The target was a SUF system NifU family Fe-S cluster assembly protein from a Candidatus Woesearchaeota archaeon, possibly just one domain of it. The site was a mostly helical surface rich in charged side chains, and the binder was an antibody Fv.

Target sequence: MKTETIKESIDPNQIGEGPLTEEQQIYKENILDHYRNPHHKGTLSNATFTHTEHNPLCGDVITMHLMIKNNQITDVKFDGHGCTISQASASMLTDKLQEMTLDKIKKITRDEIMEMIGVPLGPVRSRCALLALRTVIKGLENLQ

Starting Fv: VH: EVQLQQSGTVLARPGASVKMSCEASGYTFTKYRMHWVKQRPGQGLEWIGAINPENDLTSYIQKFKGKAKLTAVTSTTSVYMELSSLTNEDSAVYYCTLAENRALLLYWGQGTLVTVSA VL: EIVLTQSPVTLSVTPGDSVSLSCRASRDVLKFLHWFQQTSHESPRLLIKYASMSVSGIPSRFSGSGSGTDFTLSINSVETEDFGMYFCQQHGYNTVTFGGGTKLEIK

This is the structural model for those sequences.
């Protein structure tokens, strides 16, 4: 019997890989604050689009609701469930998206999301952090 | 060894536009955001906005949307700010400043003085 | 937009005095607040990062405290080179804002 299950199991509330620097501890506190007090969590009944993505490794589910007028975000909400990282990232992303044009949203990079998180993440946790952005990008592709 | 060299003093008339530069050296240009800060004589610091040279994404505080335009040129490792429709209120020193990690404004240029007068 | 209110506007002291400068944020910024010094005709200099963390090359007489909305910069035993302007800066949201500044001047 192999012990591979230990390395494939992810604690959804684990924040950061290994010991954190003093600066990274401040970013950990920011992650926890967004998890406990999410910004813009909810739904928009008249959203321009609503789109949902899943992360099967963590069981995370993120739904993004965007109101778009004149090629620009006028309101955004997120809903769903999952680990601390995916929920906090969605909360932070809703702040970042305010008033952003669609062309600029498509240019948001993985590195910008990781900088927003501020703590080191392994490959699996990085997918959790990117879930909200992927949800927005996929939703925009469906709008054409 | 990080250096931010800004362009020289600008004298301009009301209604005109000015474009000033910030030439960066001593680091990987596309890795960090460049921020711009305004300081009127005898007054405090006012953040204008920032640009990410990797993807040209910009952000501005509301007051400067439509007033300031940031661009980046990777081949010369330079960032430019254009101010349009100048008024006396635009007379100020303008700093470029390099952010480490989001908006930790660690290195500052020497400033560019802009004077707007009839 | 997050407003940072600094007090006092001006603080007149004698070298050797110890002082505290206040910065109040209009919304919770956790510890995403930094302190800058600007002496006459020079660019601002980072003094304290993340509310209370030391910055390399800055004298130990400068220290910071606070979190959330209330922040303090302390200078133990002011020296003549410390006179000038002090600004707080936040980046807890999409944009950056600065406080209006405190002028530290010789009595």
């Amino acid at each position: 019997m192999k012990t591979e299950t230990i390395k494939e199991s992810i604690d959804p509330n684990q924040i950061g890989e290994g010991p954190l620097t003093e600066e990274q501890q401040i970013y950990k506190e920011n992650i926890l604050d967004h998890y406990r007090n999410p910004h813009h969590k909810g739904t928009l009944s008249n959203a321009t689009f609503t789109h949902t993505e899943h992360n099967p490794l963590c069981g995370d589910v993120i739904t993004m609701h965007l109101m778009i007028k004149n090629n620009q975000i006028t309101d955004v909400k997120f809903d769903g469930h999952g680990c601390t990282i995916s929920q906090a990232s969605a909360s932070m992303l809703t702040d970042k998206l305010q008033e952003m044009t669609l062309d600029k949203i498509k240019k948001i990079t993985r590195d910008e999301i990781m900088e927003m998180i501020g703590v080191p993440l392994g490959p699996v946790r990085s997918r959790c952090a990117l879930l909200a952005l992927r949800t927005v990008i996929k939703g925009l592709e469906n709008l054409q | 060894e990080v250096q931010l060299q800004q362009s020289g003093t600008v004298l301009a008339r009301p209604g005109a536009s000015v474009k000033m530069s910030c030439e960066a050296s001593g680091y990987t240009f596309t890795k960090y955001r460049m921020h711009w800060v305004k300081q009127r004589p005898g007054q405090g610091l006012e953040w204008i906005g920032a640009i990410n040279p990797e993807n040209d994404l910009t952000s501005y505080i509301q007051k400067f949307k439509g007033k300031a335009k940031l661009t980046a040129v990777t081949s010369t490792t330079s960032v430019y700010m254009e101010l349009s429709s100048l008024t006396n209120e635009d007379s100020a020193v303008y700093y470029c400043t390099l952010a480490e990690n989001r908006a930790l404004l660690l290195y500052w240029g020497q400033g560019t003085l802009v004077t707007v007068s009839a | 937009e997050i407003v940072l209110t600094q007090s006092p506007v001006t603080l007149s002291v004698t070298p050797g005095d110890s002082v505290s400068l206040s910065c109040r944020a209009s919304r919770d910024v956790l510890k995403f607040l930094h302190w800058f010094q600007q002496t006459s005709h020079e660019s601002p200099r980072l003094l304290i990062k993340y509310a209370s963390m030391s910055v390399s090359g800055i004298p130990s007489r400068f220290s910071g405290s606070g979190s959330g909305t209330d922040f303090t910069l302390s200078i133990n035993s002011v020296e003549t080179e410390d006179f000038g302007m002090y600004f707080c800066q936040q980046h807890g949201y999409n944009t950056v804002t600065f406080g209006g500044g405190t002028k530290l001047e010789i009595k």

Binder residues carry H: for the heavy chain or L: for the light chain, and are numbered sequentially along each chain rather than by an antibody scheme. Residues without a prefix belong to the target. One part of the site ran from E22 to H39, with I26 and Y27 among acidic and polar neighbours. The other ran from D95 to G118 and included K104, E112 and E115.

Nothing was assayed, so every structure and every effect on binding here is a model's prediction. Each mutant was made from the template, meaning the best design up to that point.

## Mutant 1: H:102, L:49 and L:93

The mutations were R to M at position H:102, K to H at position L:49 and Y to F at position L:93. In CDR-H3, H:R102 had packed against Y27 and E115 and hydrogen bonded to E115 through its own backbone. Framework residue L:K49 had only grazed E23, and L:Y93 in CDR-L3 had rested against H39.

With all three in place, predicted affinity for the target worsened. H:M102 kept the E115 contacts but lost Y27, and L:H49 made no lasting contact. L:F93 left H39 for M92 and M116, while L:L30 lost touch with D33. Any of these shifts could have contributed, and this mutant alone could not separate them.

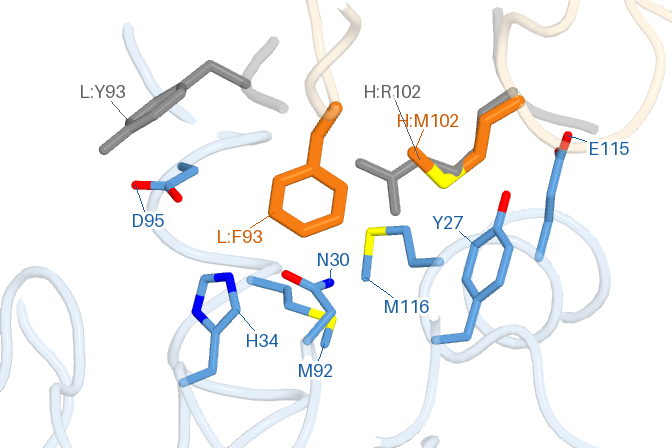
R to M at position H:102 and Y to F at position L:93, with old side chains in gray, new ones in orange and target residues, including Y27, M92, E115 and M116, in blue. Only one of the repeated predictions is pictured each time, with dashes for its possible hydrogen bonds; only those that persist from model to model count as bonds in the text.

## Mutant 2: L:53

The mutation was M to R at position L:53 in CDR-L2, where the methionine had lain against E22 and E23.

Against the target, the arginine form was predicted to perform worse than the template. L:R53 packed on E22, formed a salt bridge with it and hydrogen bonded to its backbone, but no longer packed on E23. Perhaps an exposed salt bridge, which competes with water, was worth less than the methionine's fit across both glutamates.

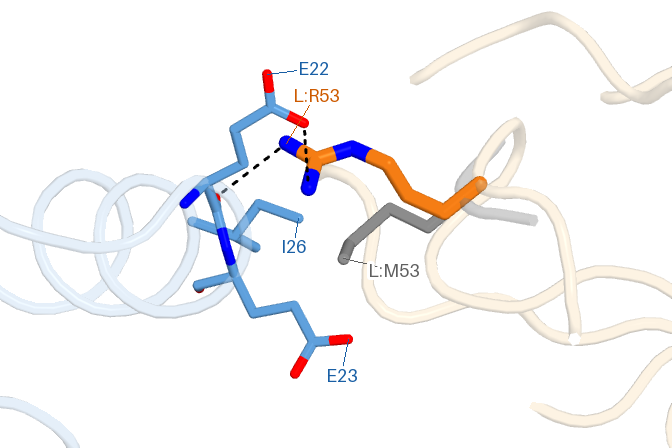
M to R at position L:53, shown with E22, E23 and I26.

## Mutant 3: H:33, L:30 and L:32

This mutant combined R to N at position H:33, L to F at position L:30 and F to Y at position L:32. H:R33 in CDR-H1 had formed salt bridges with E112 and E115, while sitting near the like charge of K96. In CDR-L1, L:L30 had packed on N30 and D33, and L:F32 on I26, Y27 and N30.

Much weaker binding was computed for the trio. The model could not place the binder reliably, so there were no new contacts to read. Removing the charge and crowding CDR-L1 were both plausible causes.

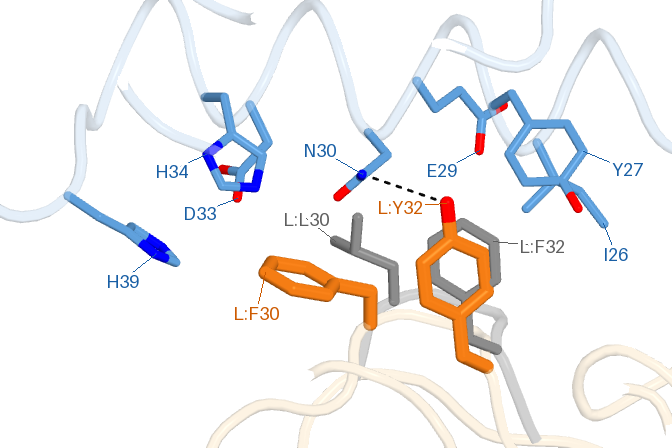
F to Y at position L:32 and L to F at position L:30, shown with I26, Y27, N30, D33 and nearby target residues.

## Mutant 4: L:50

The mutation was Y to G at position L:50 in CDR-L2. The tyrosine had packed against E23, I26 and Y27 and hydrogen bonded to E23 and Y27.

When glycine went in, predicted affinity fell sharply, and no dependable binding pose emerged. Glycine offers neither a ring to cover I26 and Y27 nor a hydroxyl, so it probably left a hole in this part of the interface.

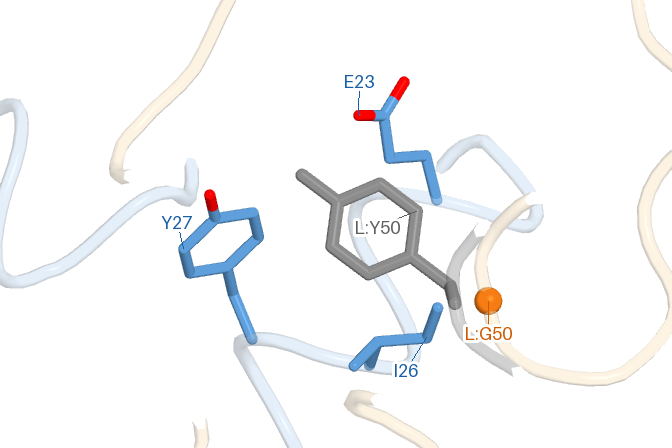
Y to G at position L:50, shown with E23, I26 and Y27.

## Mutant 5: H:102

Here R to M at position H:102 was tried alone. The arginine had touched Y27 and E115, with its backbone hydrogen bonded to E115.

Compared with the template, the binder was predicted to be about unchanged, and the mutation was not kept. H:M102 gave up Y27 but retained both the packing and the backbone bond to E115, which suggested that the charge was dispensable. The loss in mutant 1 therefore probably involved its light chain mutations, alone or in combination with this one.

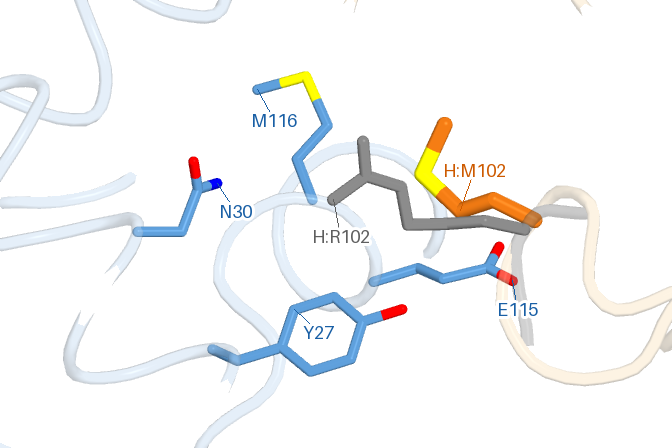
R to M at position H:102, shown with Y27, N30, E115 and M116.

## Mutant 6: H:33

The mutation was R to Q at position H:33, replacing the salt bridge partner of E112 and E115 that also lay near K96.

Predicted affinity worsened greatly. H:Q33 held no stable contact with the target, and a new hydrogen bond from H:R102 to the backbone of M116 did not compensate. Glutamine is shorter and neutral, and the lost attraction to the glutamates apparently far outweighed any relief of repulsion from K96.

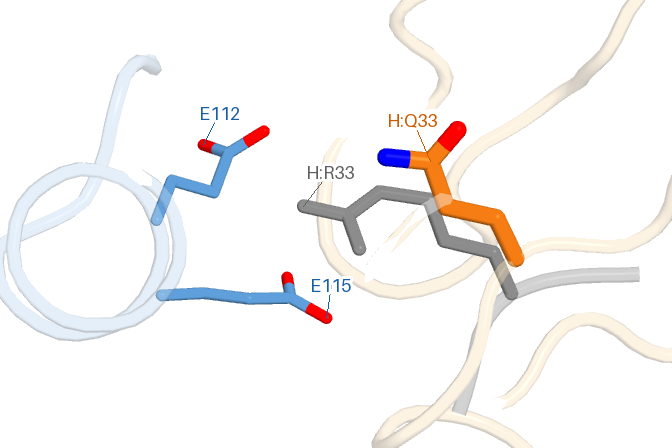
R to Q at position H:33, shown with E112 and E115.

## Mutant 7: H:33, H:55 and L:94

The mutations were R to N at position H:33, N to W at position H:55 and N to Q at position L:94. H:R33 had paired with E112 and E115. H:N55 in CDR-H2 had hydrogen bonded to E112 and the backbone of K107. L:N94 in CDR-L3 had packed on D95 and K96 and bonded to the backbone of D95.

This form was predicted to perform far worse than the template, and its position on the target was uncertain. Losing the arginine was a likely cause, given mutant 6. A bulky tryptophan or a longer amide might also have disrupted hydrogen bonds, but neither was tested alone.

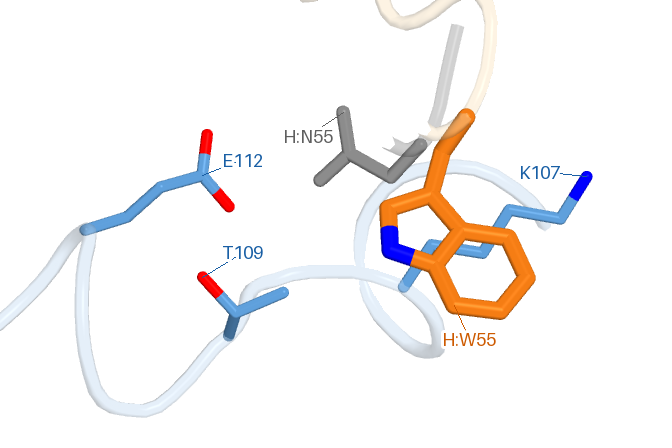
N to W at position H:55, shown with K107, T109 and E112.

## Mutant 8: H:101, L:50 and L:93

This mutant carried N to Y at position H:101, Y to R at position L:50 and Y to D at position L:93. H:N101 in CDR-H3 had hydrogen bonded to E23, L:Y50 had covered E23, I26 and Y27, and L:Y93 had leaned on H39.

The computed result was far weaker binding, with no trustworthy arrangement of the complex. Removing the L:50 ring could have been enough, as mutant 4 suggested, though the other two mutations may have added to the loss.

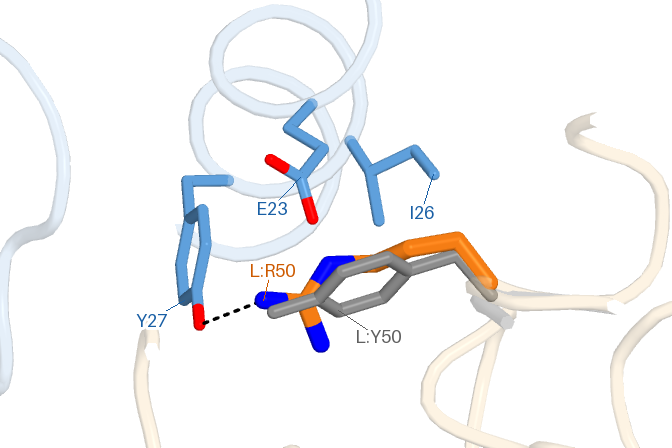
Y to R at position L:50, shown with E23, I26 and Y27.

## Mutant 9: L:50

The mutation was Y to E at position L:50, exchanging the ring that had packed on E23, I26 and Y27 for a carboxylate.

With glutamate in the binder, predicted affinity dropped steeply, and the model did not settle on a pose. Repulsion from E22 and E23 may have played a part. Still, neutral glycine had also fared badly, as had the mutant containing arginine, so the simplest shared explanation was the missing tyrosine.

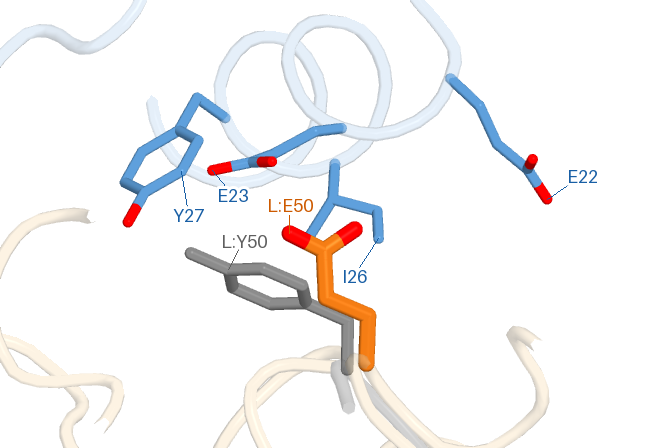
Y to E at position L:50, with the mutant laid onto the earlier design's pose and shown with E22, E23, I26 and Y27.

## Mutant 10: H:33

R to N at position H:33 was now tried by itself, replacing the arginine that had reached E112 and E115.

Against the template, it was predicted to leave a far poorer binder, again without a reliable pose. This mutation was thus enough to account for the large losses in mutants 3 and 7, which said little about their other mutations. Both neutral amides pointed to a need for arginine's charge, its reach, or both.

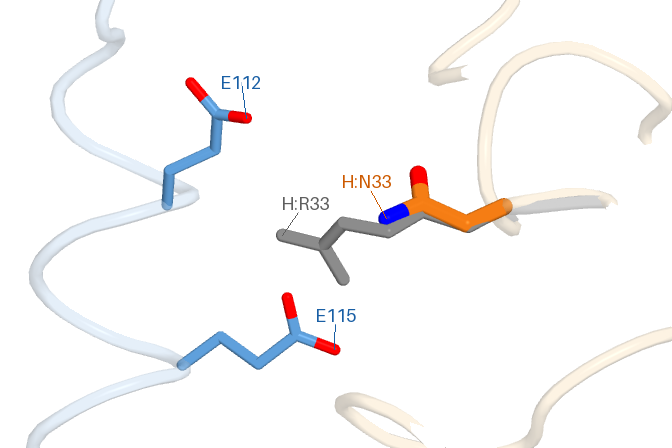
R to N at position H:33, with the mutant laid onto the earlier design's pose and shown with E112 and E115.

## Mutant 11: H:101

The mutation was N to K at position H:101, where the asparagine had hydrogen bonded to E23.

Predicted affinity improved, and this mutant became the template. H:K101 only brushed E23, Y27 and E115, so direct contacts did not explain the gain. A positive charge between acidic residues may have helped through longer-range attraction.

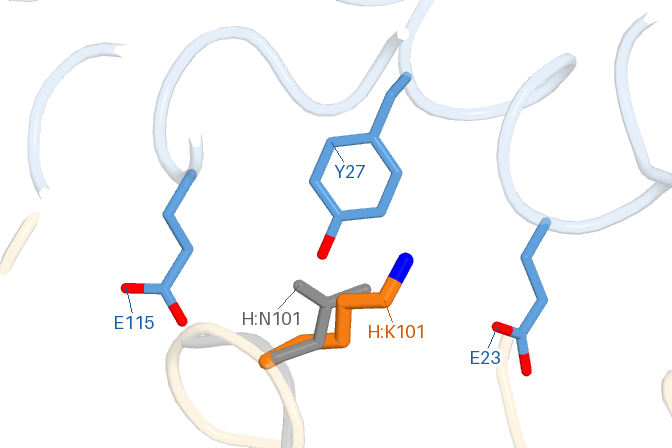
N to K at position H:101, shown with E23, Y27 and E115.

## Mutant 12: H:58

The mutation was T to W at position H:58 in CDR-H2. The threonine had hydrogen bonded to K104.

The tryptophan form was predicted to perform on a par with the template and was not carried forward. H:W58 packed against K104 instead of bonding to it. Lysine has a long hydrocarbon stem that a ring can lie on, so this looked like an even trade.

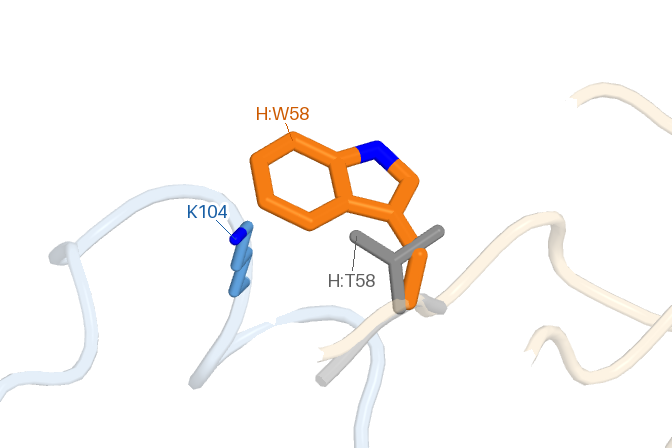
T to W at position H:58, shown with K104.

## Mutant 13: L:92

The mutation was G to K at position L:92 in CDR-L3, where the glycine had made no sustained contact with the target.

Tighter binding was computed, and the lysine joined H:K101 in the template. L:K92 hydrogen bonded to N30 and formed a salt bridge with D33, while H:K101 now formed a salt bridge with E23. The gain probably came from reaching an acidic residue from an unused position, with no side chain sacrificed, unlike the exchange at L:53.

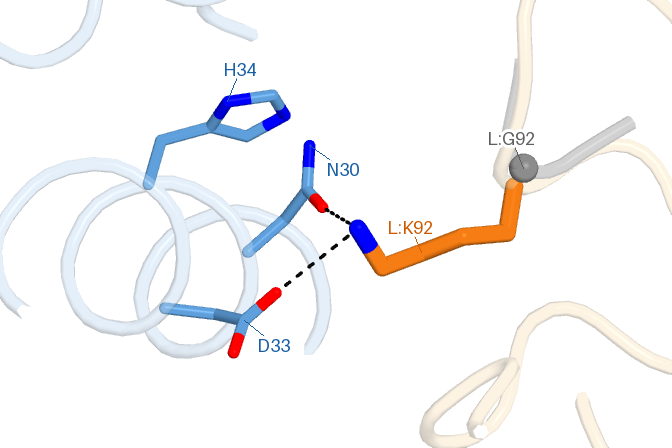
G to K at position L:92, shown with N30, D33 and H34.

## Mutant 14: H:101, H:102 and L:92

The mutations were K to R at position H:101, R to M at position H:102 and K to G at position L:92. In this template, H:K101 had paired with E23, packed on Y27 and G118, and bonded to the backbone of G118. H:R102 had touched Y27 and E115, and L:K92 had engaged N30 and D33.

When all three went in, predicted affinity fell, so the template stayed. H:R101 preserved the lysine's contacts except the packing on G118, and H:M102 lay against E115 and M116, keeping the backbone bond. L:G92 lost its hold on the target, although L:L30 regained contact with D33. That reversal was the likeliest cause in light of mutant 13, but arginine at H:101 was never tested alone.

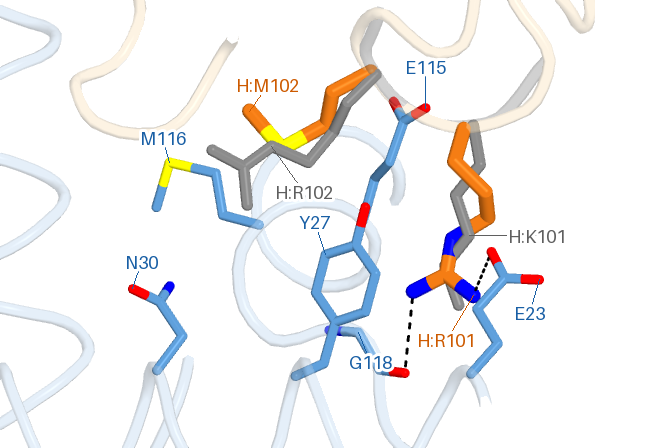
K to R at position H:101 and R to M at position H:102, shown with target residues including E23, Y27, E115, M116 and G118.

## Mutant 15: H:57, H:102 and L:95

This mutant combined L to I at position H:57, R to L at position H:102 and T to P at position L:95. H:L57 in CDR-H2 had packed on K104, K107 and I108, and H:R102 on Y27 and E115. L:T95 in CDR-L3 had stayed essentially clear of the target.

Against the template, the set was predicted to make a better binder, and all three were kept. H:I57 retained K104 and I108 but not K107. H:L102 kept the backbone bond and packed on E115 and M116, while L:P95 stayed out of contact. Elsewhere, H:E54 no longer sat close to the like-charged D111, and L:Y50 lost its hydrogen bond to E23. Hydrophobic packing on M116, reduced repulsion or a stiffer CDR-L3 might have helped, but no single mutation could be credited.

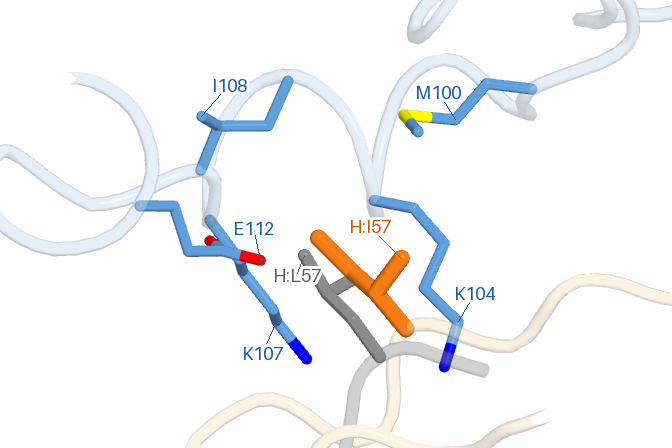
L to I at position H:57, shown with M100, K104, K107, I108 and E112.

## The resulting design

Mutant 15 was the best design overall, with a confidently modelled interface and far better predicted binding than the start. It differed from the starting Fv at H:I57, H:K101, H:L102, L:K92 and L:P95.

Final Fv: VH: EVQLQQSGTVLARPGASVKMSCEASGYTFTKYRMHWVKQRPGQGLEWIGAINPENDITSYIQKFKGKAKLTAVTSTTSVYMELSSLTNEDSAVYYCTLAEKLALLLYWGQGTLVTVSA VL: EIVLTQSPVTLSVTPGDSVSLSCRASRDVLKFLHWFQQTSHESPRLLIKYASMSVSGIPSRFSGSGSGTDFTLSINSVETEDFGMYFCQQHKYNPVTFGGGTKLEIK

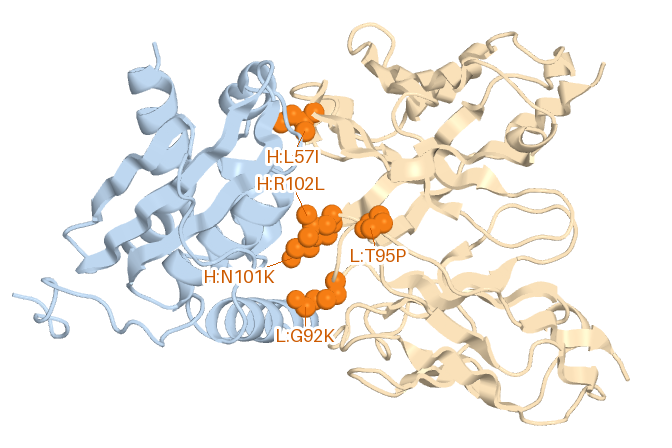
The whole final complex, with the target in pale blue, the binder in pale orange and side chains that differ from the start as orange spheres.

## What the predictions favored

The predictions favored keeping two anchors: arginine at H:33, which in the final design paired with E115, and tyrosine at L:50, lying across E23, I26 and Y27. They also favored lysines facing the acidic helix, at H:101 for E23 and at L:92 for D33 and N30.

Around these, L:F32 covered I26 and Y27, H:N52 and H:N55 hydrogen bonded to E112, and H:I57 packed on K104 and I108, though none was tested in isolation. H:102 accepted a hydrophobic side chain with its backbone bond to E115 intact, and H:58 tolerated either threonine or tryptophan beside K104.

The changes to avoid were neutral amides at H:33, loss of the tyrosine at L:50, and arginine in place of L:M53. On this acidic surface, added positive charge was favored where it replaced a glycine or a small polar residue, but not where it cost existing packing.